# Shaping a helical minibinder against a YceI-like protein

The target was a lipid/polyisoprenoid-binding YceI-like domain-containing protein from Rugosibacter.

Target sequence: MGRFFIFILCMLLNTETWAAVYGPLVIERSSIRFVSKQMGVSVEGGFRRFTGQLNFDPVHPEAARARIDVELASVDAGSTEANDEVVGKDWFFVRQFPTARFDIRHVKALGNGQFEMQGALTIKNVTQDMVTKASFHQEAGLGIFAGGFTLKRLAFGIGEGAWGDPSTVADEVKVNFVLAAKPSIAKSNP

Starting binder, 66 residues: DDELEALLSALAELEAEAQEVEAAIRSGSGSSEETRKELQKLRRKLHVADHVIQNALRKRRRRRRR

Computed backbone of the complex, before any changes:
Amino acid sequence: MGRFFIFILCMLLNTETWAAVYGPLVIERSSIRFVSKQMGVSVEGGFRRFTGQLNFDPVHPEAARARIDVELASVDAGSTEANDEVVGKDWFFVRQFPTARFDIRHVKALGNGQFEMQGALTIKNVTQDMVTKASFHQEAGLGIFAGGFTLKRLAFGIGEGAWGDPSTVADEVKVNFVLAAKPSIAKSNP
Amino acid sequence: DDELEALLSALAELEAEAQEVEAAIRSGSGSSEETRKELQKLRRKLHVADHVIQNALRKRRRRRRR
Repeated sequence: MGRFFIFILCMLLNTETWAAVYGPLVIERSSIRFVSKQMGVSVEGGFRRFTGQLNFDPVHPEAARARIDVELASVDAGSTEANDEVVGKDWFFVRQFPTARFDIRHVKALGNGQFEMQGALTIKNVTQDMVTKASFHQEAGLGIFAGGFTLKRLAFGIGEGAWGDPSTVADEVKVNFVLAAKPSIAKSNP
Repeated sequence: DDELEALLSALAELEAEAQEVEAAIRSGSGSSEETRKELQKLRRKLHVADHVIQNALRKRRRRRRR
């Protein structure tokens, strides 16, 4: 039995934690939802299809990068009629602008698994700077990012013309996301 | 129920808009174009209200299936 077996076992059990860099999204465990007030009534919607390219290392969170692309034609705005309307020319105009994109440029750790993220949101031909807060935790081997922000739809030209009256459909839209990401196996640089 | 309160608020807004249209028609002081604009605004609010009602009915069907 010797001290060598105990030494070898301790060396094998003393595996360095994998430097988990979270990358590929697990769409089935992820959601992007929004709340729109329509004549004062909150109507919740969401997007069924989106992709993401994440690079998040919990050891170096300030170096995080992310790009989320949302397929706007995948919208569920609460009814078939609403879906047909919001993909149309006065709203998203998905025939010409099929994708919304959020690019994260800067991340600041706030402590306790909380982060402030600065990025750019592009919808149609308009790009706006956005600041959002998100939590991160590990769950069942996944990295879970949860947060939200508020946008003003008219600034992106969403619901133009006769829909520009914010008393009918509010200008502010609340967005909430949960993004589940798989770890990729990567060694930290020394 | 926050949902019921919100639906009552939407109903109140429709009533207010219909009253604006009625006043425009009864006064006869508005132009034909002003009356047309008020009718178009009411029509649009009715369209949104229909969507809100359909959404509420869809949510109630989901609750029954659970």

All structures and outcomes here were computed, so a prediction rather than an assay decided each comparison.

The binder's second helix lay across the target, with Arg44, His47 and Val48 against target Trp163, and His51 and Arg58 along the target's Asp76–Ser79 loop. Its first helix reached target Met39 and Val41. Each design was made from the best one so far, called the parent.

## Along the binder's two helices

Design 1 combined Glu13Gln, Val48Tyr and Arg58Ser. Glu13 had touched target Met39, Val48 had nestled among target Gln38, Met39, Trp163 and Thr168, and Arg58 had formed a salt bridge with target Asp76. With these changes, predicted affinity fell. The binder could not be placed reliably, so crowding by tyrosine and loss of the bridge were only possible explanations.

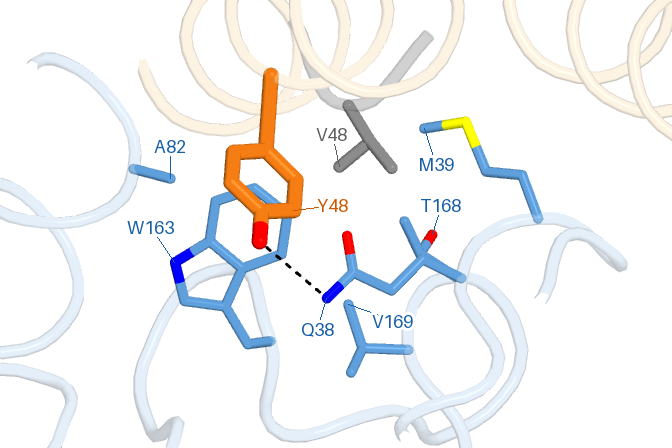
Val48Tyr near target Gln38, Met39 and Trp163, with the old side chain gray, the new one orange and target residues blue. In every panel, a dashed line is a polar contact in that particular model; only those that persist from model to model count as bonds in the text.

Design 2 made Ala6Tyr and Lys45His, where the old residues had rested on target Val41 and Met39, respectively. The binder ended up with weaker predicted binding. Its position was uncertain, leaving neither new ring clearly responsible.

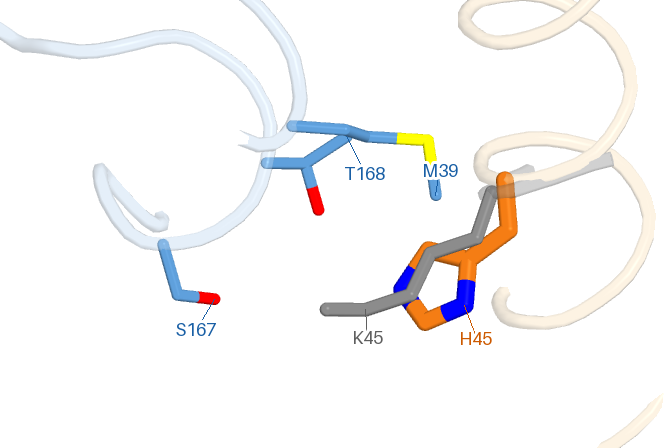
Lys45His beside target Met39, Ser167 and Thr168.

Design 3 paired Asn55Ile with Arg58Tyr. Asn55 had grazed target Val43 and Gly78, while Arg58 had bridged to target Asp76 but sat near the like charge of target Arg48. In predicted binding, this was neither a gain nor a loss, and the parent stayed. Removing repulsion might have offset losing attraction, but no dependable structure emerged to check this.

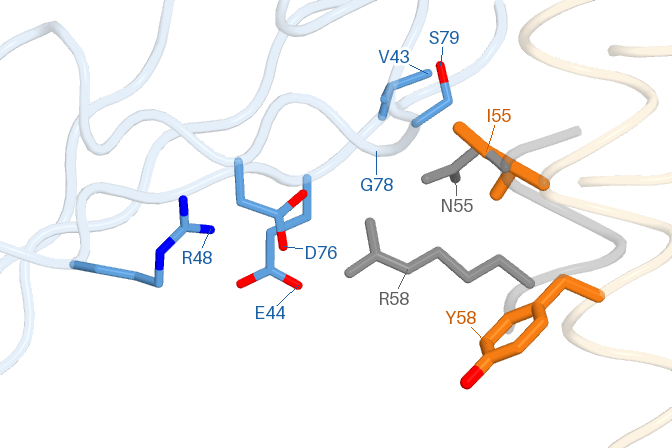
Arg58Tyr and Asn55Ile near target Arg48, Asp76 and Gly78.

Design 4 introduced Arg44Tyr and Val52Tyr. Arg44 had leaned on target Ala162 and Trp163, and Val52 on target Val41. Modelled affinity dropped. The rings may have fitted poorly, though the docking was too uncertain to tell.

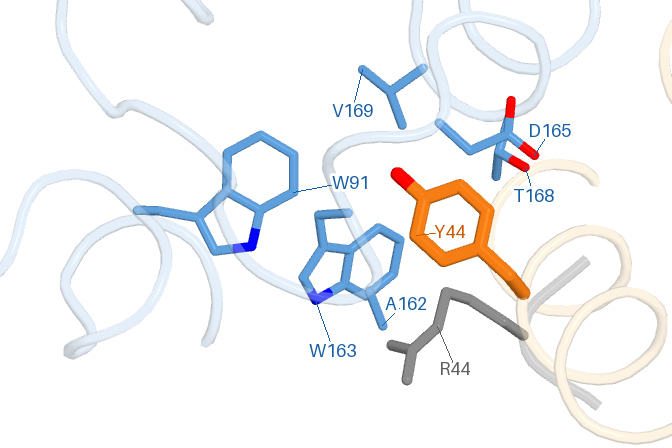
Arg44Tyr, overlaid on the parent's pose, near target Ala162 and Trp163.

Design 5 carried Leu7Val and Asp50Gly. Leu7 had only brushed target Val41, and Asp50 had no lasting contact. The binder was predicted to bind better, and this became the parent. Neither new residue held the target, but binder Arg44 gained a salt bridge to target Asp165, and His47 and His51 met target Glu85 and Glu81, while His51 let go of Gly78 and Ser79. The benefit seemed indirect, perhaps a shift in seating.

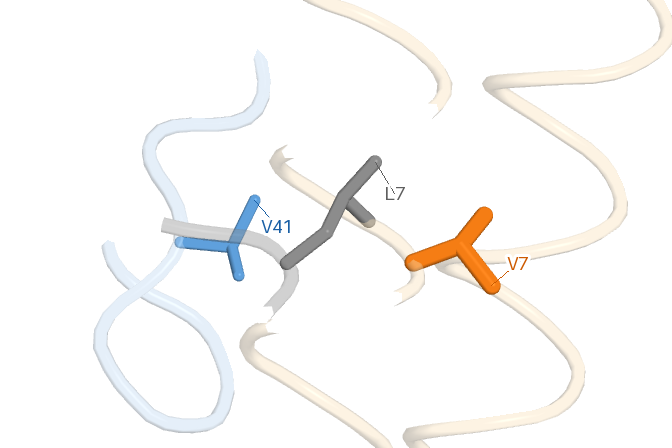
Leu7Val beside target Val41.

## The patch around target Trp163 and Met39

Design 6 brought His47Phe and Val52Leu. His47 had touched target Trp163 and hydrogen-bonded to target Glu85, and Val52 had touched target Val41. Predicted binding improved greatly, and both changes were carried forward. Phe47 lay against target Glu81, Glu85 and Trp163, and Leu52 kept Val41. Binder Lys45 gained a hydrogen bond to target Ser167, although Arg44 lost its salt bridge. Burying more nonpolar surface probably helped, but neither change was tested alone.

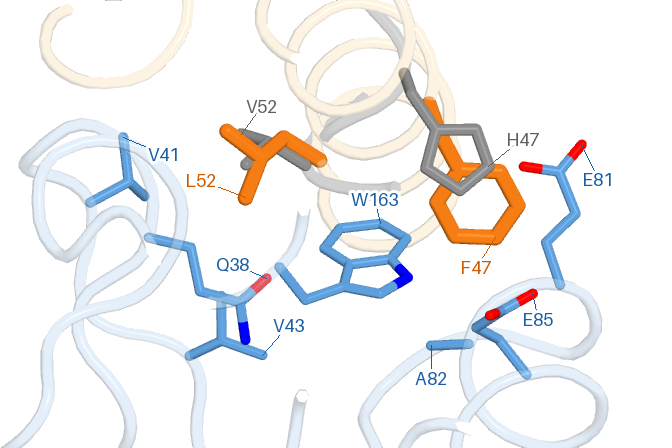
His47Phe and Val52Leu among target Val41, Glu81, Glu85 and Trp163.

Design 7 made Thr35Ala, Val48Thr and Arg61Ala. Of the old residues, only Val48 had steady contacts, with target Gln38, Met39 and Trp163. Computed affinity declined. Thr48 touched target Met39 and Thr168 but no longer Gln38 or Trp163. Its hydroxyl may have suited this largely nonpolar spot less well, though the other changes could also have mattered.

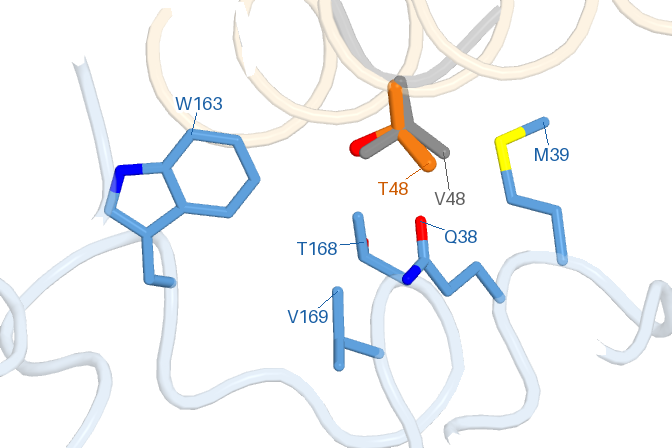
Val48Thr near target Met39, Trp163 and Thr168.

Design 8 joined Leu14Tyr, Lys45His and Arg58Lys. Leu14 and Lys45 had flanked target Met39, Lys45 had also bonded to target Ser167, and Arg58 had engaged target Asp76 and Gly78. The binder came out far weaker in the prediction. Tyr14 kept Met39, His45 bonded to target Thr168 instead of Ser167, and Lys58 kept the salt bridge but left Gly78. These modest differences did not readily explain so large a drop.

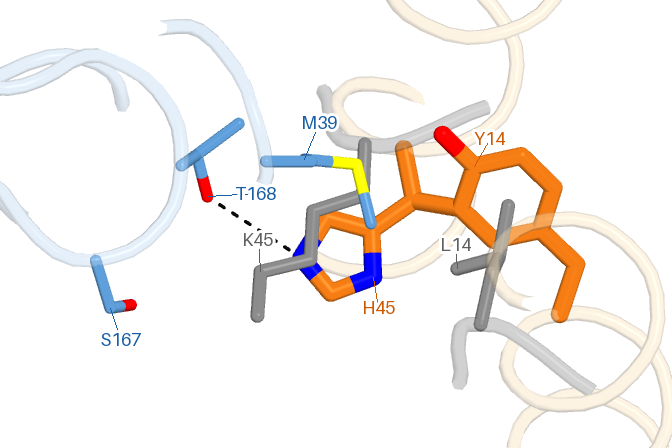
Lys45His and Leu14Tyr near target Met39, Ser167 and Thr168.

Design 9 combined Arg26Ala and Leu39Thr, both at binder positions without steady contacts, with Arg58Lys at the bridge to target Asp76. This was a step backward in predicted binding. Lys58 bonded to the backbone of target Gly78 but lost Asp76. Here and in design 8, lysine reached only one of these partners, suggesting that arginine's longer, broader tip spanned them better.

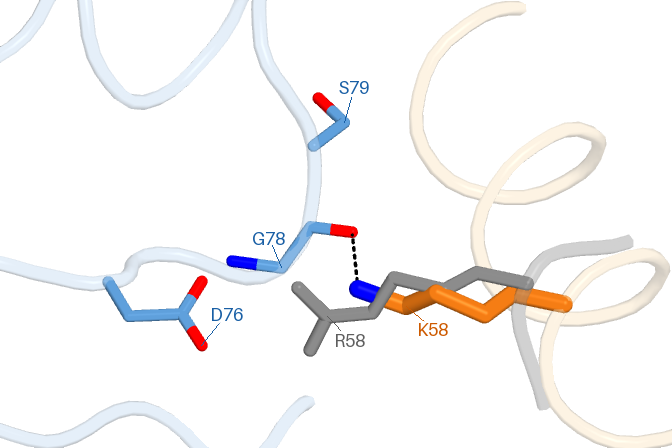
Arg58Lys beside target Asp76, Gly78 and Ser79.

Design 10 introduced Ala10Phe, Val48Ile and Arg58Gln. Ala10 and Val48 had both touched target Met39, and Arg58 had paired with target Asp76. Predicted affinity fell sharply. Phe10 met Met39, but binder Leu14 and Ile48 lost it, and neutral Gln58 merely skimmed target Gly78. Extra bulk may have disturbed the fit around the methionine, compounding the missing salt bridge.

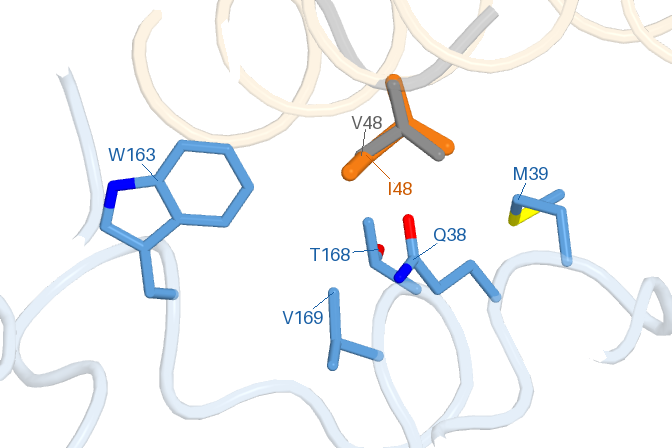
Val48Ile among target Gln38, Met39, Trp163 and Val169.

Design 11 paired Val48Phe, at the spot between target Met39 and Trp163, with Arg58Lys, at the contact with target Asp76. The binder was expected to bind far worse. No trustworthy placement emerged, as with tyrosine at position 48, hinting that a ring was too large there.

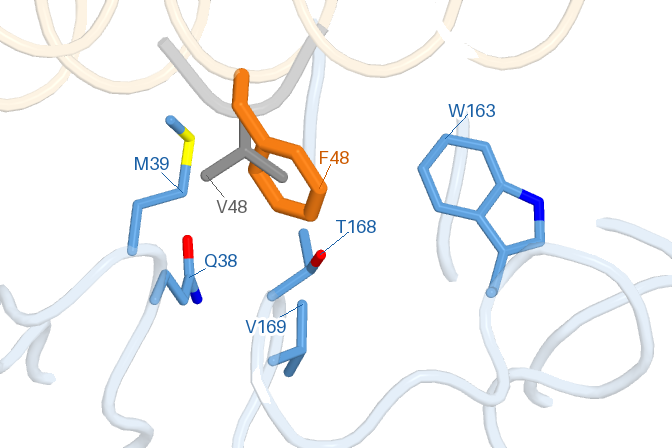
Val48Phe near target Gln38, Met39 and Trp163.

Design 12 made Ala10Leu, Leu14Ser and Arg44Lys. The first two positions had covered target Met39, and Arg44 had lain on target Ala162 and Trp163. In modelled binding, the design fell behind the parent. Leu10 and Lys44 kept those contacts, but Ser14 and binder Val48 lost Met39. Poorer nonpolar cover of the methionine was a plausible cause.

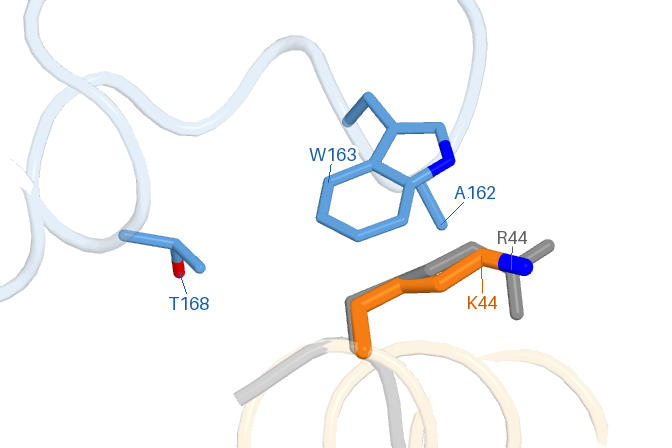
Arg44Lys beside target Ala162 and Trp163.

## Between target Trp163 and the Asp76–Ser79 loop

Design 13 carried Val7Thr, Arg44Phe and His51Tyr. Val7 had grazed target Val41, Arg44 had met target Ala162 and Trp163, and His51 had hydrogen-bonded to target Gln38 and Ser79. Computed affinity dropped steeply. Thr7 and Phe44 kept the old contacts, but Tyr51 traded histidine's bonds for one to the backbone of target Ala77. Binder Asn55 lost target Gly78 and Arg58 lost Asp76, as though the longer ring had pushed the helix off the loop.

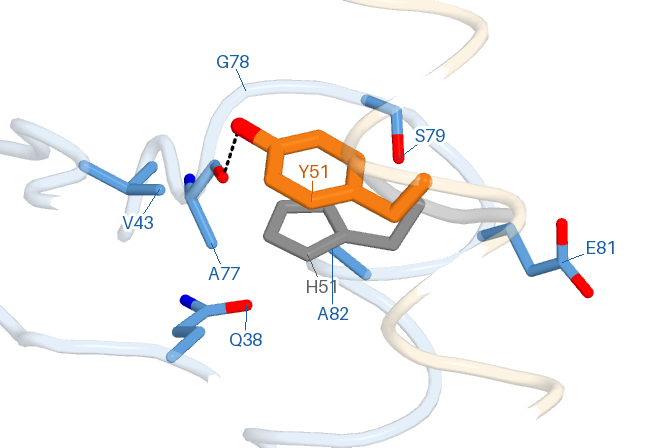
His51Tyr among target Gln38, Ala77, Gly78 and Ser79.

Design 14 introduced Arg44Glu and Val48Glu, both at positions that had touched target Trp163. The binder ended up with much weaker predicted binding. Its placement was unresolved, but burying a carboxylate at position 48 and adding negative charge near target Asp165 were probably both costly.

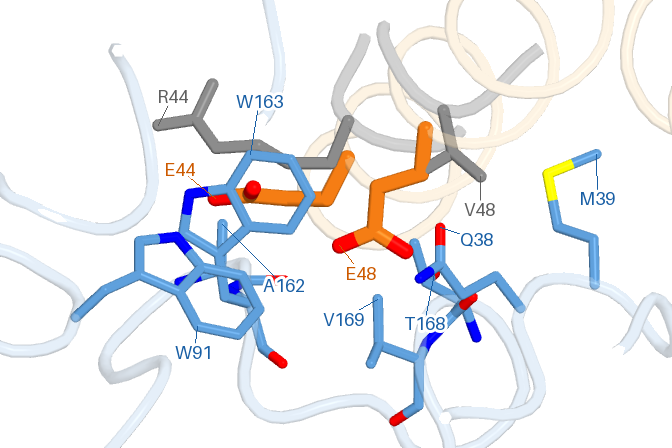
Arg44Glu and Val48Glu, overlaid on the parent's pose, near target Met39, Ala162 and Trp163.

Design 15 combined Phe47Ile and Val48Thr. Phe47 had covered target Glu81, Glu85 and Trp163, and Val48 had touched target Gln38, Met39 and Trp163. Predicted binding was level with the parent, which was retained. Ile47 kept only Trp163, Thr48 kept only Met39, and binder His51 lost its hydrogen bonds. New contacts, including binder Gln54 bonding to target Ser79, may have compensated. Threonine at 48 was thus tolerable in this setting, so it could not simply be blamed for design 7.

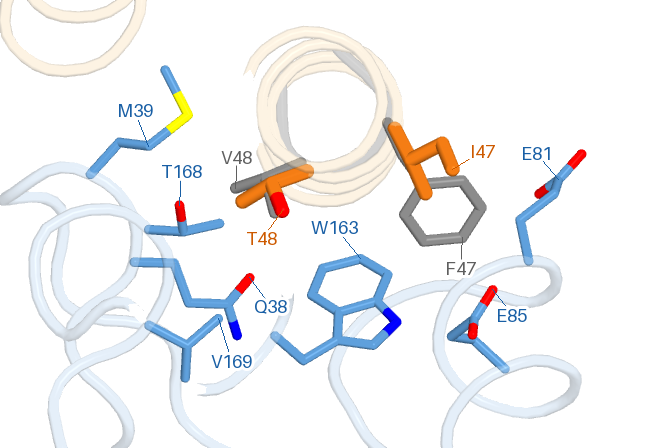
Val48Thr and Phe47Ile near target Met39, Glu85 and Trp163.

Design 16 made Arg44Met, His51Tyr and Arg58Thr. The old residues had engaged target Ala162 and Trp163, Gln38 and Ser79, and Asp76 and Gly78, respectively. Modelled affinity fell a long way. Met44 preserved its contacts, but Tyr51 again bonded to target Ala77, binder Asn55 again left Gly78, and short Thr58 reached nothing steadily. As in design 13, a loosened hold on the loop seemed the likely reason.

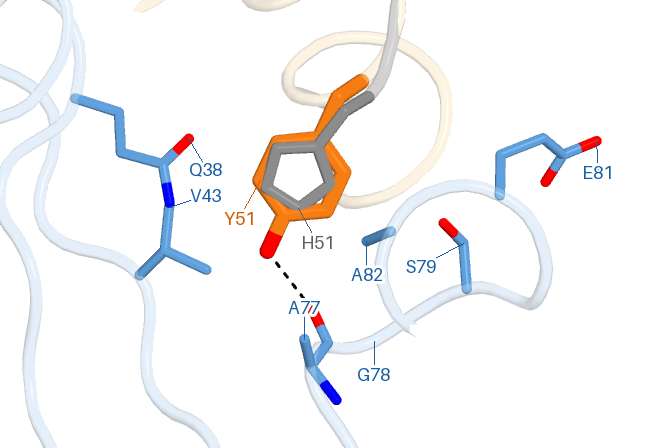
His51Tyr near target Gln38, Val43, Ala77 and Ala82.

Design 17 paired His51Asp with Leu52Gln. His51 had linked target Gln38 and Ser79, and Leu52 had rested on target Val41. The binder was predicted to bind far more weakly. Asp51 kept the Ser79 bond but sat near negatively charged target Glu81, while Gln52 stayed on Val41 and bonded to the Gln38 backbone. Repulsion and a polar group against valine probably outweighed that new bond.

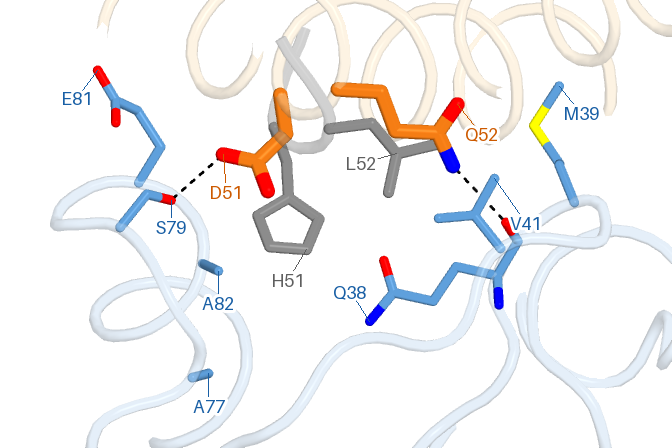
His51Asp and Leu52Gln among target Gln38, Val41, Ser79 and Glu81.

Design 18 brought Asp2Lys, Lys41Ile and Gln54Thr. Asp2 had no steady contact, Lys41 had formed a salt bridge with target Asp165, and Gln54 had lightly touched target Ser79 and Glu81. In predicted binding, this improved on the parent and replaced it. Lys2 stayed clear of the target, and Ile41 touched Asp165 without the bridge. Thr54 settled against Ser79 and hydrogen-bonded to Glu81. Its compact, hydroxyl-bearing side chain plausibly helped, though it was not tested separately.

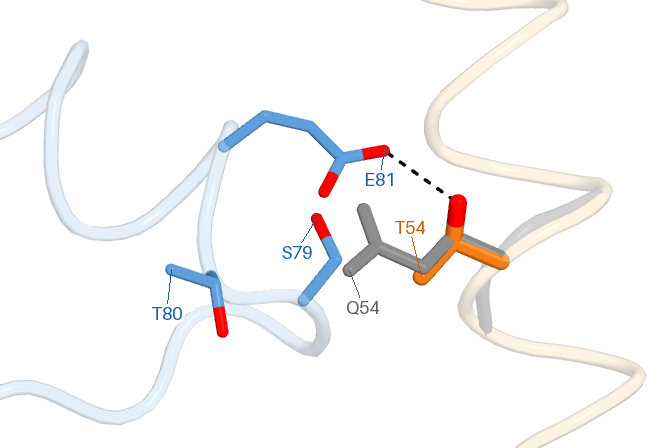
Gln54Thr beside target Ser79, Thr80 and Glu81.

## The whole interface

Design 18 was the best overall, with a confidently modelled interface and far stronger predicted binding than the start. It carried Asp2Lys, Leu7Val, Lys41Ile, His47Phe, Asp50Gly, Val52Leu and Gln54Thr.

Final binder: DKELEAVLSALAELEAEAQEVEAAIRSGSGSSEETRKELQILRRKLFVAGHLITNALRKRRRRRRR

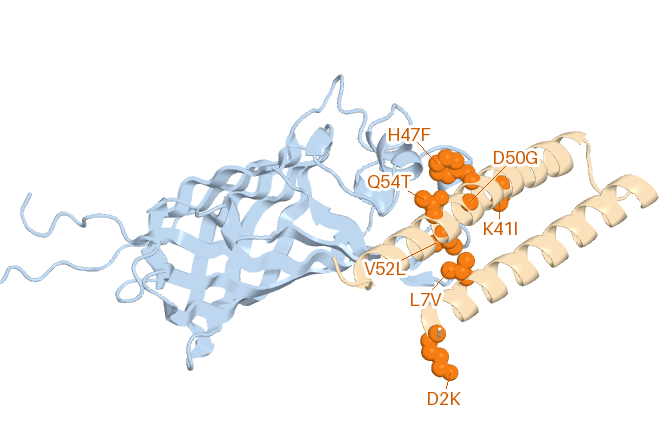
The final complex, with the target pale blue, the binder pale orange and side chains that differ from the start as orange spheres.

The predictions favored close nonpolar cover of target Met39, Val41 and Trp163. On the binder, that meant Ala10 and Leu14 around Met39, a small branched Val48 between Met39 and Trp163, Leu52 on Val41, and a hydrophobic residue at 47, phenylalanine in the best design. The long side chains of Arg44 and Lys45 extended this patch to target Ala162 and Ser167.

Along the target's Asp76–Ser79 loop, they favored well-sized polar groups on the binder: His51 bonding to Gln38 and Ser79, Thr54 to nearby Glu81, Asn55 to the Gly78 backbone, and Arg58 pairing with Asp76.

The predictions disfavored designs with extra bulk at binder positions 10 or 48, tyrosine at 51, acids at 44, 48 or 51, or lysine, glutamine, serine or threonine at 58. Because changes always came in groups, these preferences remained inferences rather than isolated effects.